The starting design is an antibody Fv against a DUF1108 family protein from Staphylococcus aureus.

Target sequence: MLIETIATGSSGFNVDGFDFQLRVKKRAYSVEIVVLDHEGNSIDGLLVSDENDLYTALDILKQSIYEWIENNTDEQDRLINLVMKW

Starting Fv: VH: EVQLVESGAEVKKPGSSVKVSCKASGGSLGDFGITWVRQAPGQGLEWVGGFIFIDGTANYAQKFQGRVTITADESTSTAYMELTSLTSEDTAVYYCARTERDGMIYFDPWGQGTLVTVSS VL: DIQLTQSPSSLSASVGDRVTITCQASQDISTGLNWYQQKPGKAPNLLIYDASIRQTGVPSRFRGSGSGTDFTFTISSLQPEDIATYYCQQFNSEPPTFGQGTRLEIK

Folding the sequences together gives this model.
């Protein structure tokens, strides 16, 4: 049996001073997108099996990131990060 | 968006054969695999077999070995499942579904199902 | 073949309830488990891939978790449109196999 090779990539990014990674696994027609925190723990993940849903999936994951920040960081760190952007 | 449309319902006599078609639109069969899953009335889902187009091989559940043949015609984007030596125990809705080209990993989307009724 | 046993076989719950369905595999399947929803008279739909990854478009109230042999599917706040039978399916080993299904009704 032939197993199709998957292109796997990751890219780090920052939201409101907190570091995340986006892991992408691409197959012939579908894409698995997972957002990881700076320690490599999964925050949320979506399977995109219709290319028309890609932007919707990214919007959903963006919301998950903001919810994660709200639930997993303290207010002092969020305020410091906000000030550091000035 | 990929859609799968199956052929119409069939009424068959014991000992005969049935061939169900599954036509894909919005994509190419060469980009994915096709699987067949059946569901007897009031029962759960049972995998029959599948076809991975990239290597041209079909795999069958052991209970159907020798009675089922799964083929595909890329030029018409149509897959087929033929089941022979039918008995009343083969009465079921037969679904086709798309799977990944590298294995029977997940099934999405599904066809609407084809009811095959085997009765004397 | 890998056997999947779902619990419970059926349940009734009220709108707004948290619903939990489990799937137990006869051997370690890592995270190779999917969840499907089948509404009456319709084909199944993929909800959860690889234990915990949602199909895009599936509401966030549907969640999956687990690894090894014990898997959980949860609806955080049951909605009227969630009336369906739910199936787990493994892809760790050939042949792919399904759980027997869990029929969910709304009170």
């Amino acid at each position: 049996m032939l197993i199709e090779t998957i292109a796997t990539g990751s890219s780090g990014f920052n939201v409101d001073g907190f570091d995340f990674q986006l892991r992408v696994k691409k197959r012939a027609y579908s894409v698995e997108i997972v957002v990881l925190d700076h320690e490599g723990n999964s925050i949320d993940g979506l399977l995109v099996s219709d290319e028309n849903d890609l932007y919707t999936a990214l919007d959903i994951l963006k919301q998950s990131i903001y919810e994660w920040i709200e639930n997993n960081t303290d207010e002092q760190d969020r305020l410091i990060n906000l000030v550091m952007k000035w | 968006e990929v859609q799968l449309v199956e052929s119409g319902a069939e009424v068959k006599k014991p000992g005969s054969s049935v061939k169900v078609s599954c036509k894909a639109s919005g994509g190419s069969l060469g980009d994915f695999g096709i699987t067949w899953v059946r569901q007897a009335p009031g029962q759960g889902l049972e995998w029959v077999g599948g076809f991975i187009f990239i290597d041209g091989t079909a795999n069958y559940a052991q209970k159907f070995q020798g009675r089922v043949t799964i083929t595909a015609d890329e030029s018409t984007s149509t897959a087929y499942m033929e089941l022979t030596s039918l008995t009343s125990e083969d009465t079921a809705v037969y679904y086709c579904a798309r799977t990944e080209r590298d294995g029977m990993i997940y099934f999405d989307p599904w066809g609407q199902g084809t009811l095959v009724t085997v009765s004397s | 073949d890998i056997q999947l046993t779902q619990s419970p076989s059926s349940l009734s719950a009220s709108v707004g309830d948290r619903v939990t369905i489990t799937c137990q595999a006869s051997q370690d399947i890592s995270t190779g488990l999917n969840w499907y929803q089948q509404k009456p008279g319709k084909a199944p739909n993929l909800l959860i891939y690889d234990a915990s990854i949602r199909q895009t478009g599936v509401p966030s109230r549907f969640r999956g978790s687990g690894s090894g042999t014990d898997f959980t599917f949860t609806i955080s706040s049951l909605q009227p449109e969630d009336i369906a039978t739910y199936y787990c399916q493994q892809f760790n080993s050939e042949p792919p196999t399904f759980g027997q299904g869990t029929r969910l009704e709304i009170k």

All structures here are predictions, and every outcome is computed from them rather than measured. Residues are numbered sequentially along each chain, not by an antibody scheme.

CDR-H3 sits against the target's R27–S30 loop and reaches I3 and E4. CDR-L2 runs along the target's D44–L47 strand and pairs with its backbone. Both chains hydrogen-bond to target S49.

## VH D102Y

VH D102 lies against target I3 and E4 and forms a salt bridge with R27. The swap is predicted to destabilize the complex, so the starting Fv remains the working design. The mutant has no reliable placement, perhaps because this arrangement of CDR-H3 relies on the salt bridge.

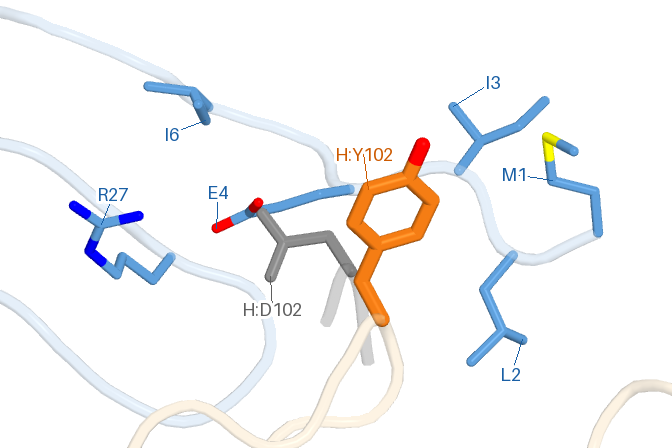
VH D102Y near target I3, E4 and R27, with the old side chain gray, the new one orange and target residues blue. Each close-up shows one of several predicted models, with close polar atoms joined by dashes; only those that persist from model to model count as bonds in the text.

## VH F32Y/E100S/D102Y

The same tyrosine comes with swaps at VH F32, which touches target Y29, and VH E100, which contacts R27 and Y29 and hydrogen-bonds to S30. Predicted binding is greatly reduced. The pose is uncertain, possibly because several supports for the target loop change at once.

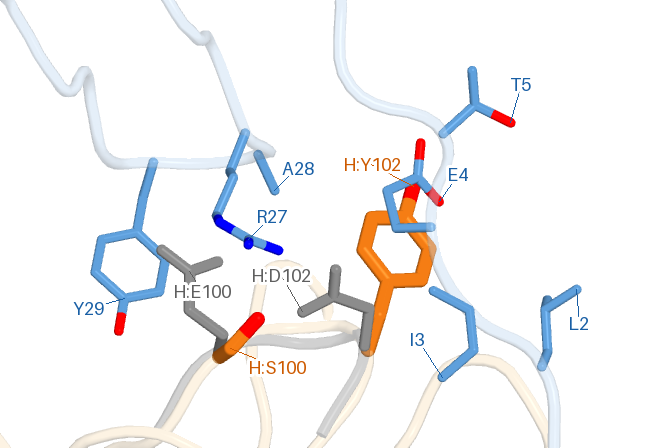
VH D102Y and E100S overlaid on the earlier pose, near target E4, R27 and Y29.

## VL I53T/R54Q

VL I53 covers target E32 and G45–L47, while VL R54 pairs with that strand's backbone and forms a salt bridge with D44. The mutant underperforms badly in silico. No dependable pose emerges. Threonine offers less nonpolar surface and glutamine lacks the charge, and either could loosen the strand pairing.

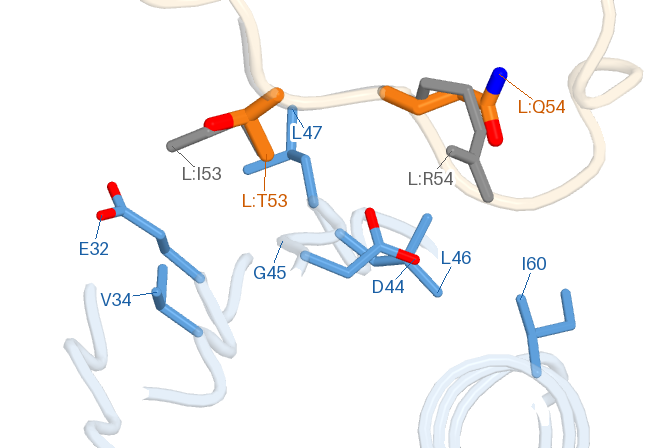
VL I53T/R54Q overlaid on the earlier pose, beside target E32 and D44–L47.

## VH F32Y/E100S

VH F32 and E100, both against target Y29, now change with VH D102 left intact. Predicted binding again falls sharply. The placement is unresolved, so this pair is disruptive even without D102Y. Serine may be too short to reach target S30, though the added tyrosine hydroxyl could also contribute.

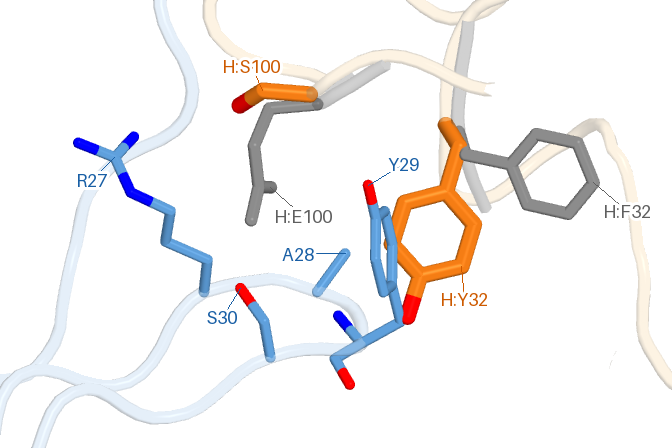
VH F32Y/E100S overlaid on the earlier pose, around target R27–S30.

## VH R101K with VL R54A

Both arginines form salt bridges, VH R101 with target E4 and VL R54 with target D44. The swaps are predicted to destabilize the complex severely. New contacts cannot be assigned. Lysine keeps its charge and alanine does not, making VL R54A the likelier, but unproven, cause.

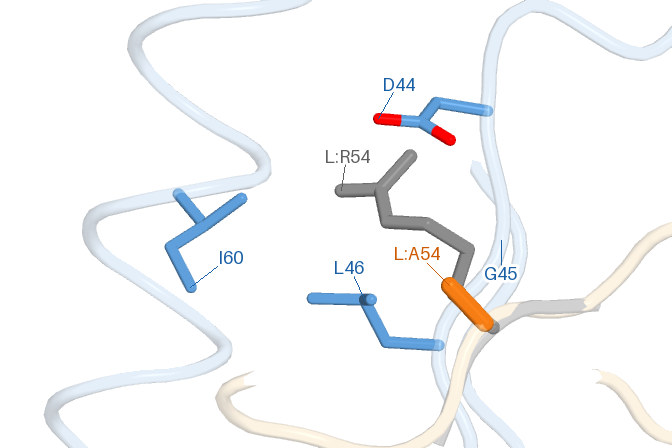
VL R54A overlaid on the earlier pose, near target D44, G45 and L46.

## VL Y49F

VL Y49, a framework residue next to CDR-L2, rests on target E32 and L47. Predicted binding is improved, and this mutant becomes the working design. Phenylalanine keeps both contacts, suggesting that the ring suits this spot and the hydroxyl is costly to bury. CDR-H3 also adjusts: VH I105 meets target R27, while VH R101 and D102 give up their salt bridges.

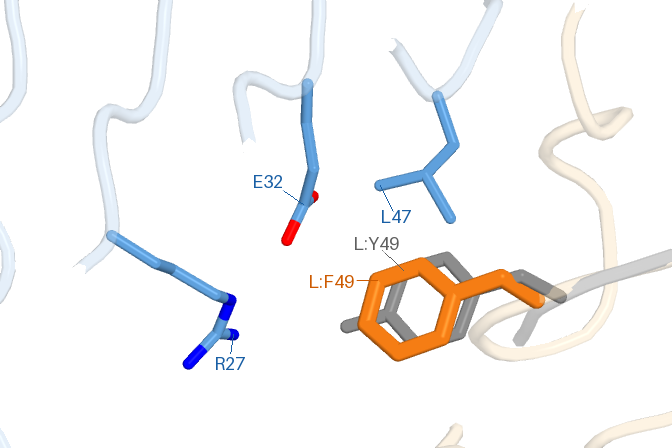
VL Y49F among target R27, E32 and L47.

## VH F32L/D102Q

VH F32 touches target Y29, and VH D102 now contacts E4 and hydrogen-bonds to the T5 backbone. The mutant underperforms the working design in silico. Leucine still touches Y29 and glutamine E4, but the T5 bond disappears, as do the bonds from VH E100 to S30. VH I105 shifts from target R27 to I3. The lost hydrogen bonds may explain the decline.

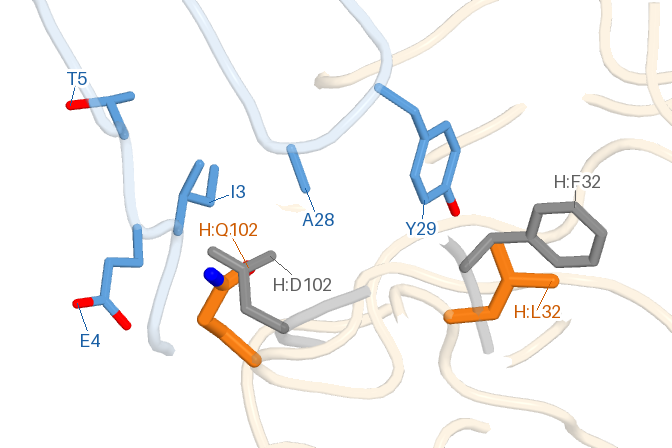
VH F32L/D102Q near target E4, T5 and Y29.

## VH E100F with VL I53Y/Q55T

VH E100 hydrogen-bonds to target Y29 and S30, VL I53 lies on E32, L46 and L47, and VL Q55 bonds to S49. Predicted binding is much reduced. The Fv cannot be placed with confidence. Phenylalanine cannot replace glutamate's hydrogen bonds, and tyrosine may crowd the strand, but the effects are not separable.

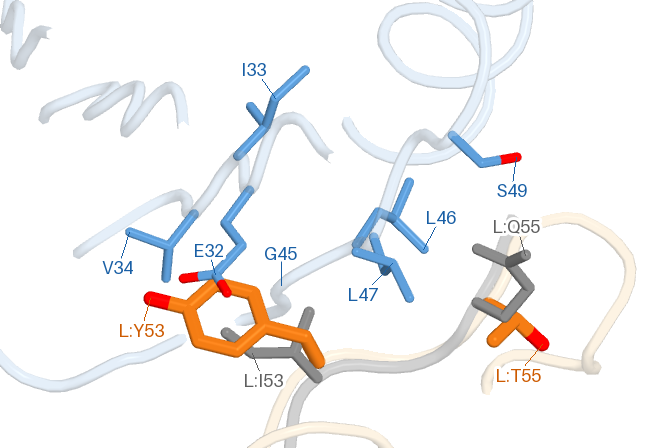
VL I53Y/Q55T beside target E32, L46, L47 and S49.

## VL Q55L

VL Q55 hydrogen-bonds to target S49. With leucine there, predicted binding is essentially unchanged, and the swap is not adopted. Leucine leans on target L47 instead, so nonpolar contact seems to offset the lost bond.

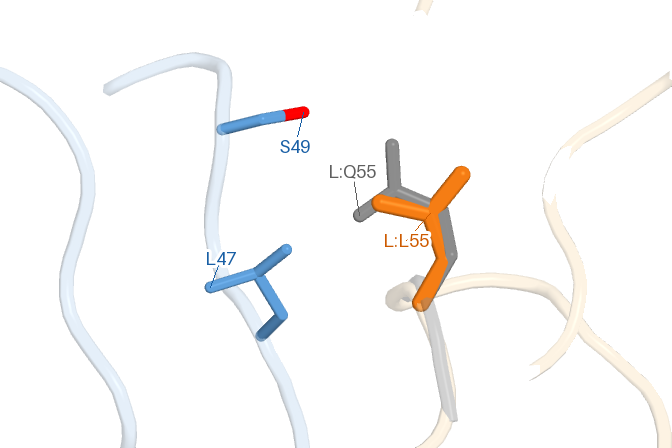
VL Q55L with target L47 and S49.

## VH R101G/Y106F

In the working design, VH R101 only grazes target A28, and VH Y106 rests on L47. The pair is predicted to stabilize the complex and is carried forward. Phenylalanine contacts target Y29 and S30 as well as L47, while glycine makes little contact. VH E100 gains packing and a backbone hydrogen bond at target A28, though VL F49 leaves E32. Glycine's flexibility, the missing hydroxyl, or both may let CDR-H3 settle closer.

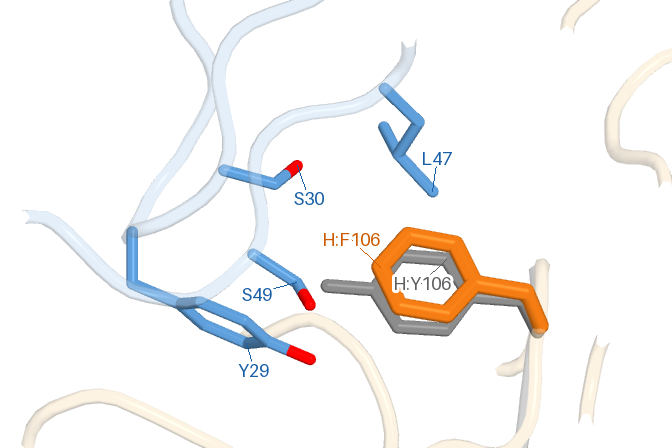
VH Y106F near target Y29, S30 and L47.

## VH D31E with VL Q55R

VH D31 skims target A28 and Y29, and VL Q55 bonds to S49. The mutant performs about like the working design in silico and is set aside. Glutamate stays peripheral and arginine keeps a bond to S49, which probably explains the small effect.

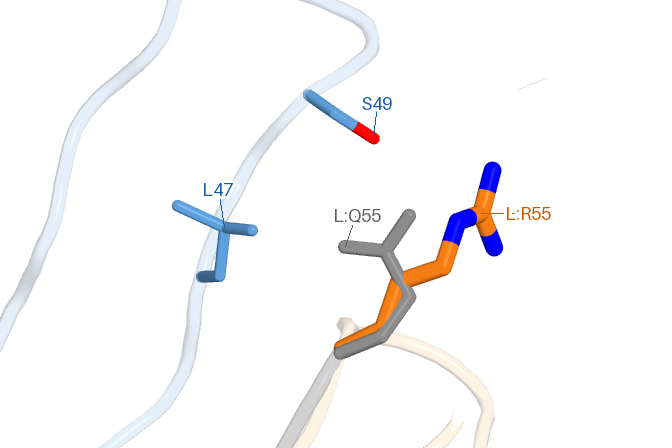
VL Q55R beside target L47 and S49.

## VH D102Y/D108E with VL Q55L

VH D102 now contacts only target E4, while VH D108 and VL Q55 both bond to S49. This mutant outperforms the working design in silico and replaces it. Tyrosine spreads across target E4, I6 and A28, glutamate keeps the S49 bond, and leucine meets L47.

D102Y alone reduces predicted binding in the starting Fv. Here there is no R27 salt bridge to lose, and the neighboring glycine may help the ring fit. The accompanying swaps could also account for the gain.

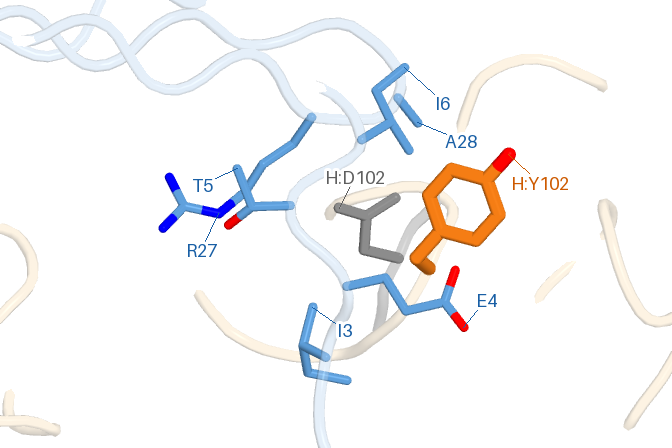
VH D102Y among target E4, I6, R27 and A28.

## VH R98E/G101M with VL F49A

VH R98 hydrogen-bonds to target Y29 and the S49 backbone, VH G101 brushes A28 and Y29, and VL F49 lies against R27 and L47. Predicted binding drops steeply. There is no trustworthy pose to inspect. Reversing a charge, stiffening the loop and removing an aromatic ring are all plausible causes.

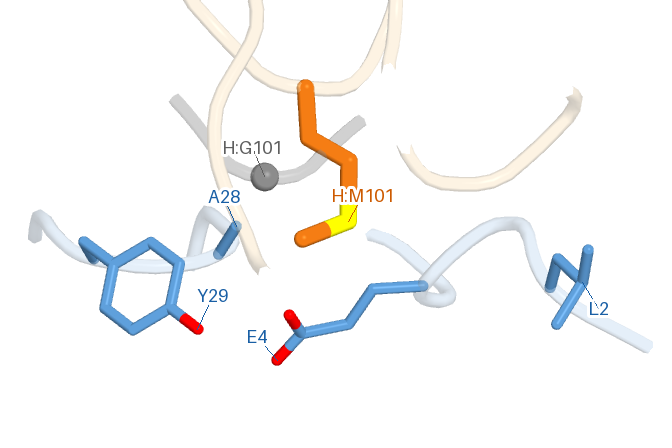
VH G101M near target E4, A28 and Y29.

## VH I105W

VH I105 sits against target R27. Tryptophan leaves predicted binding about the same, so isoleucine stays. The larger ring keeps that contact, and VH Y102 also reaches R27. The site appears to have room for bulk without rewarding it.

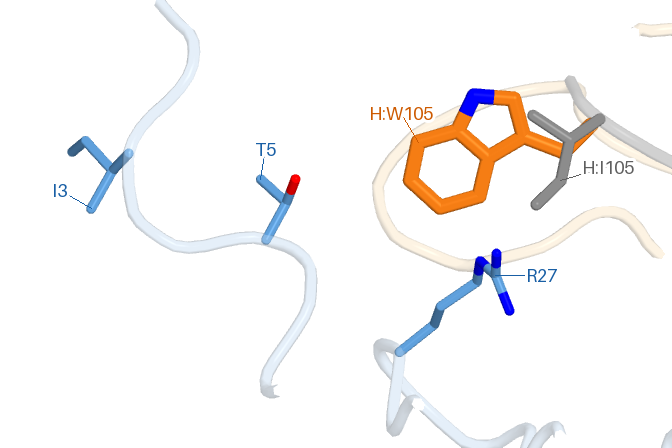
VH I105W near target I3, T5 and R27.

## VH T99M

VH T99 makes only glancing contact with target Y29. The swap is predicted to destabilize the complex strongly. Methionine finds no consistent target partner, so direct contacts do not explain the loss. Threonine may help shape CDR-H3 between VH R98 and E100.

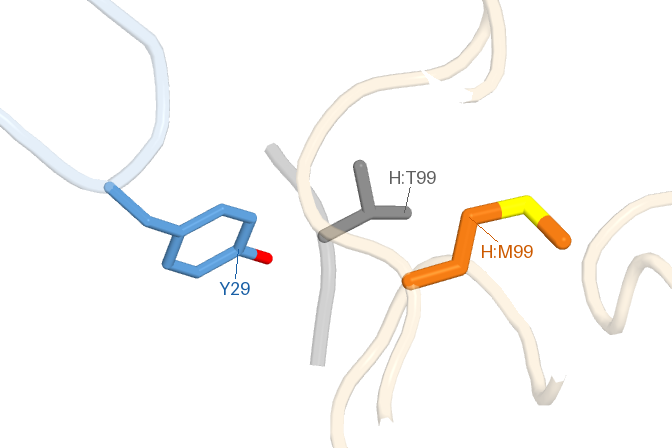
VH T99M with target Y29.

## VL I53L/T56I

VL I53 covers target E32 and G45–L47. VL T56 bonds to the target L47 backbone through both its main chain and its hydroxyl, and touches target D53 and A57. The mutant underperforms by a wide margin in silico and is dropped.

Leucine loses L46 and L47. Isoleucine adds target T56 and I60 but lacks the hydroxyl bond. At target Y29, VH R98 lets go and VH D31 makes contact. Extra helix contact apparently cannot repay a poorer fit along the strand, though neither swap is tested alone.

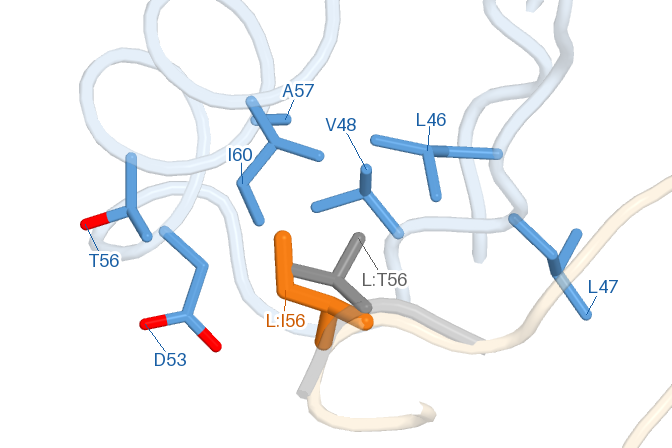
VL T56I near target L47, D53, A57 and I60.

## The final design

The best design carries VH R101G/D102Y/Y106F/D108E and VL Y49F/Q55L. Its predicted binding is greatly improved over the start, and its interface is modelled with confidence.

Final Fv: VH: EVQLVESGAEVKKPGSSVKVSCKASGGSLGDFGITWVRQAPGQGLEWVGGFIFIDGTANYAQKFQGRVTITADESTSTAYMELTSLTSEDTAVYYCARTEGYGMIFFEPWGQGTLVTVSS VL: DIQLTQSPSSLSASVGDRVTITCQASQDISTGLNWYQQKPGKAPNLLIFDASIRLTGVPSRFRGSGSGTDFTFTISSLQPEDIATYYCQQFNSEPPTFGQGTRLEIK

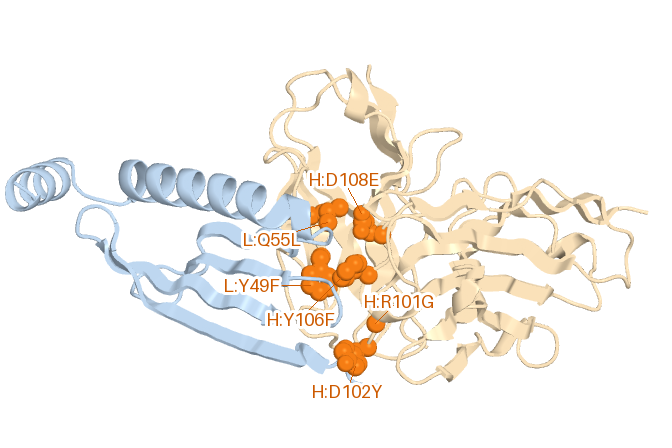
The final complex, with the target pale blue, the Fv pale orange and side chains that differ from the start as orange spheres.

At the target's R27–S30 loop, the predictions favor hydrogen bonds from arginine at VH 98 and glutamate at VH 100, flanked by phenylalanines at VH 32 and 106. Threonine at VH 99 seems to matter despite its slight contact. Glycine at VH 101 and tyrosine at VH 102 are favored within combinations, with the tyrosine reaching target E4 and I6.

Along the target's D44–L47 strand, they favor backbone pairing supported by isoleucine at VL 53, arginine at VL 54 for D44, and threonine at VL 56. Target L47 suits nonpolar neighbors, notably phenylalanine at VL 49, while an acidic side chain at VH 108 bonds to S49. VL 55 and VH 31 and 105 tolerate some variation.

The predictions argue against methionine at VH 99, and against combinations that strip the polar groups from VH 98, VH 100, VL 54 or VL 56, or reshape VL 53.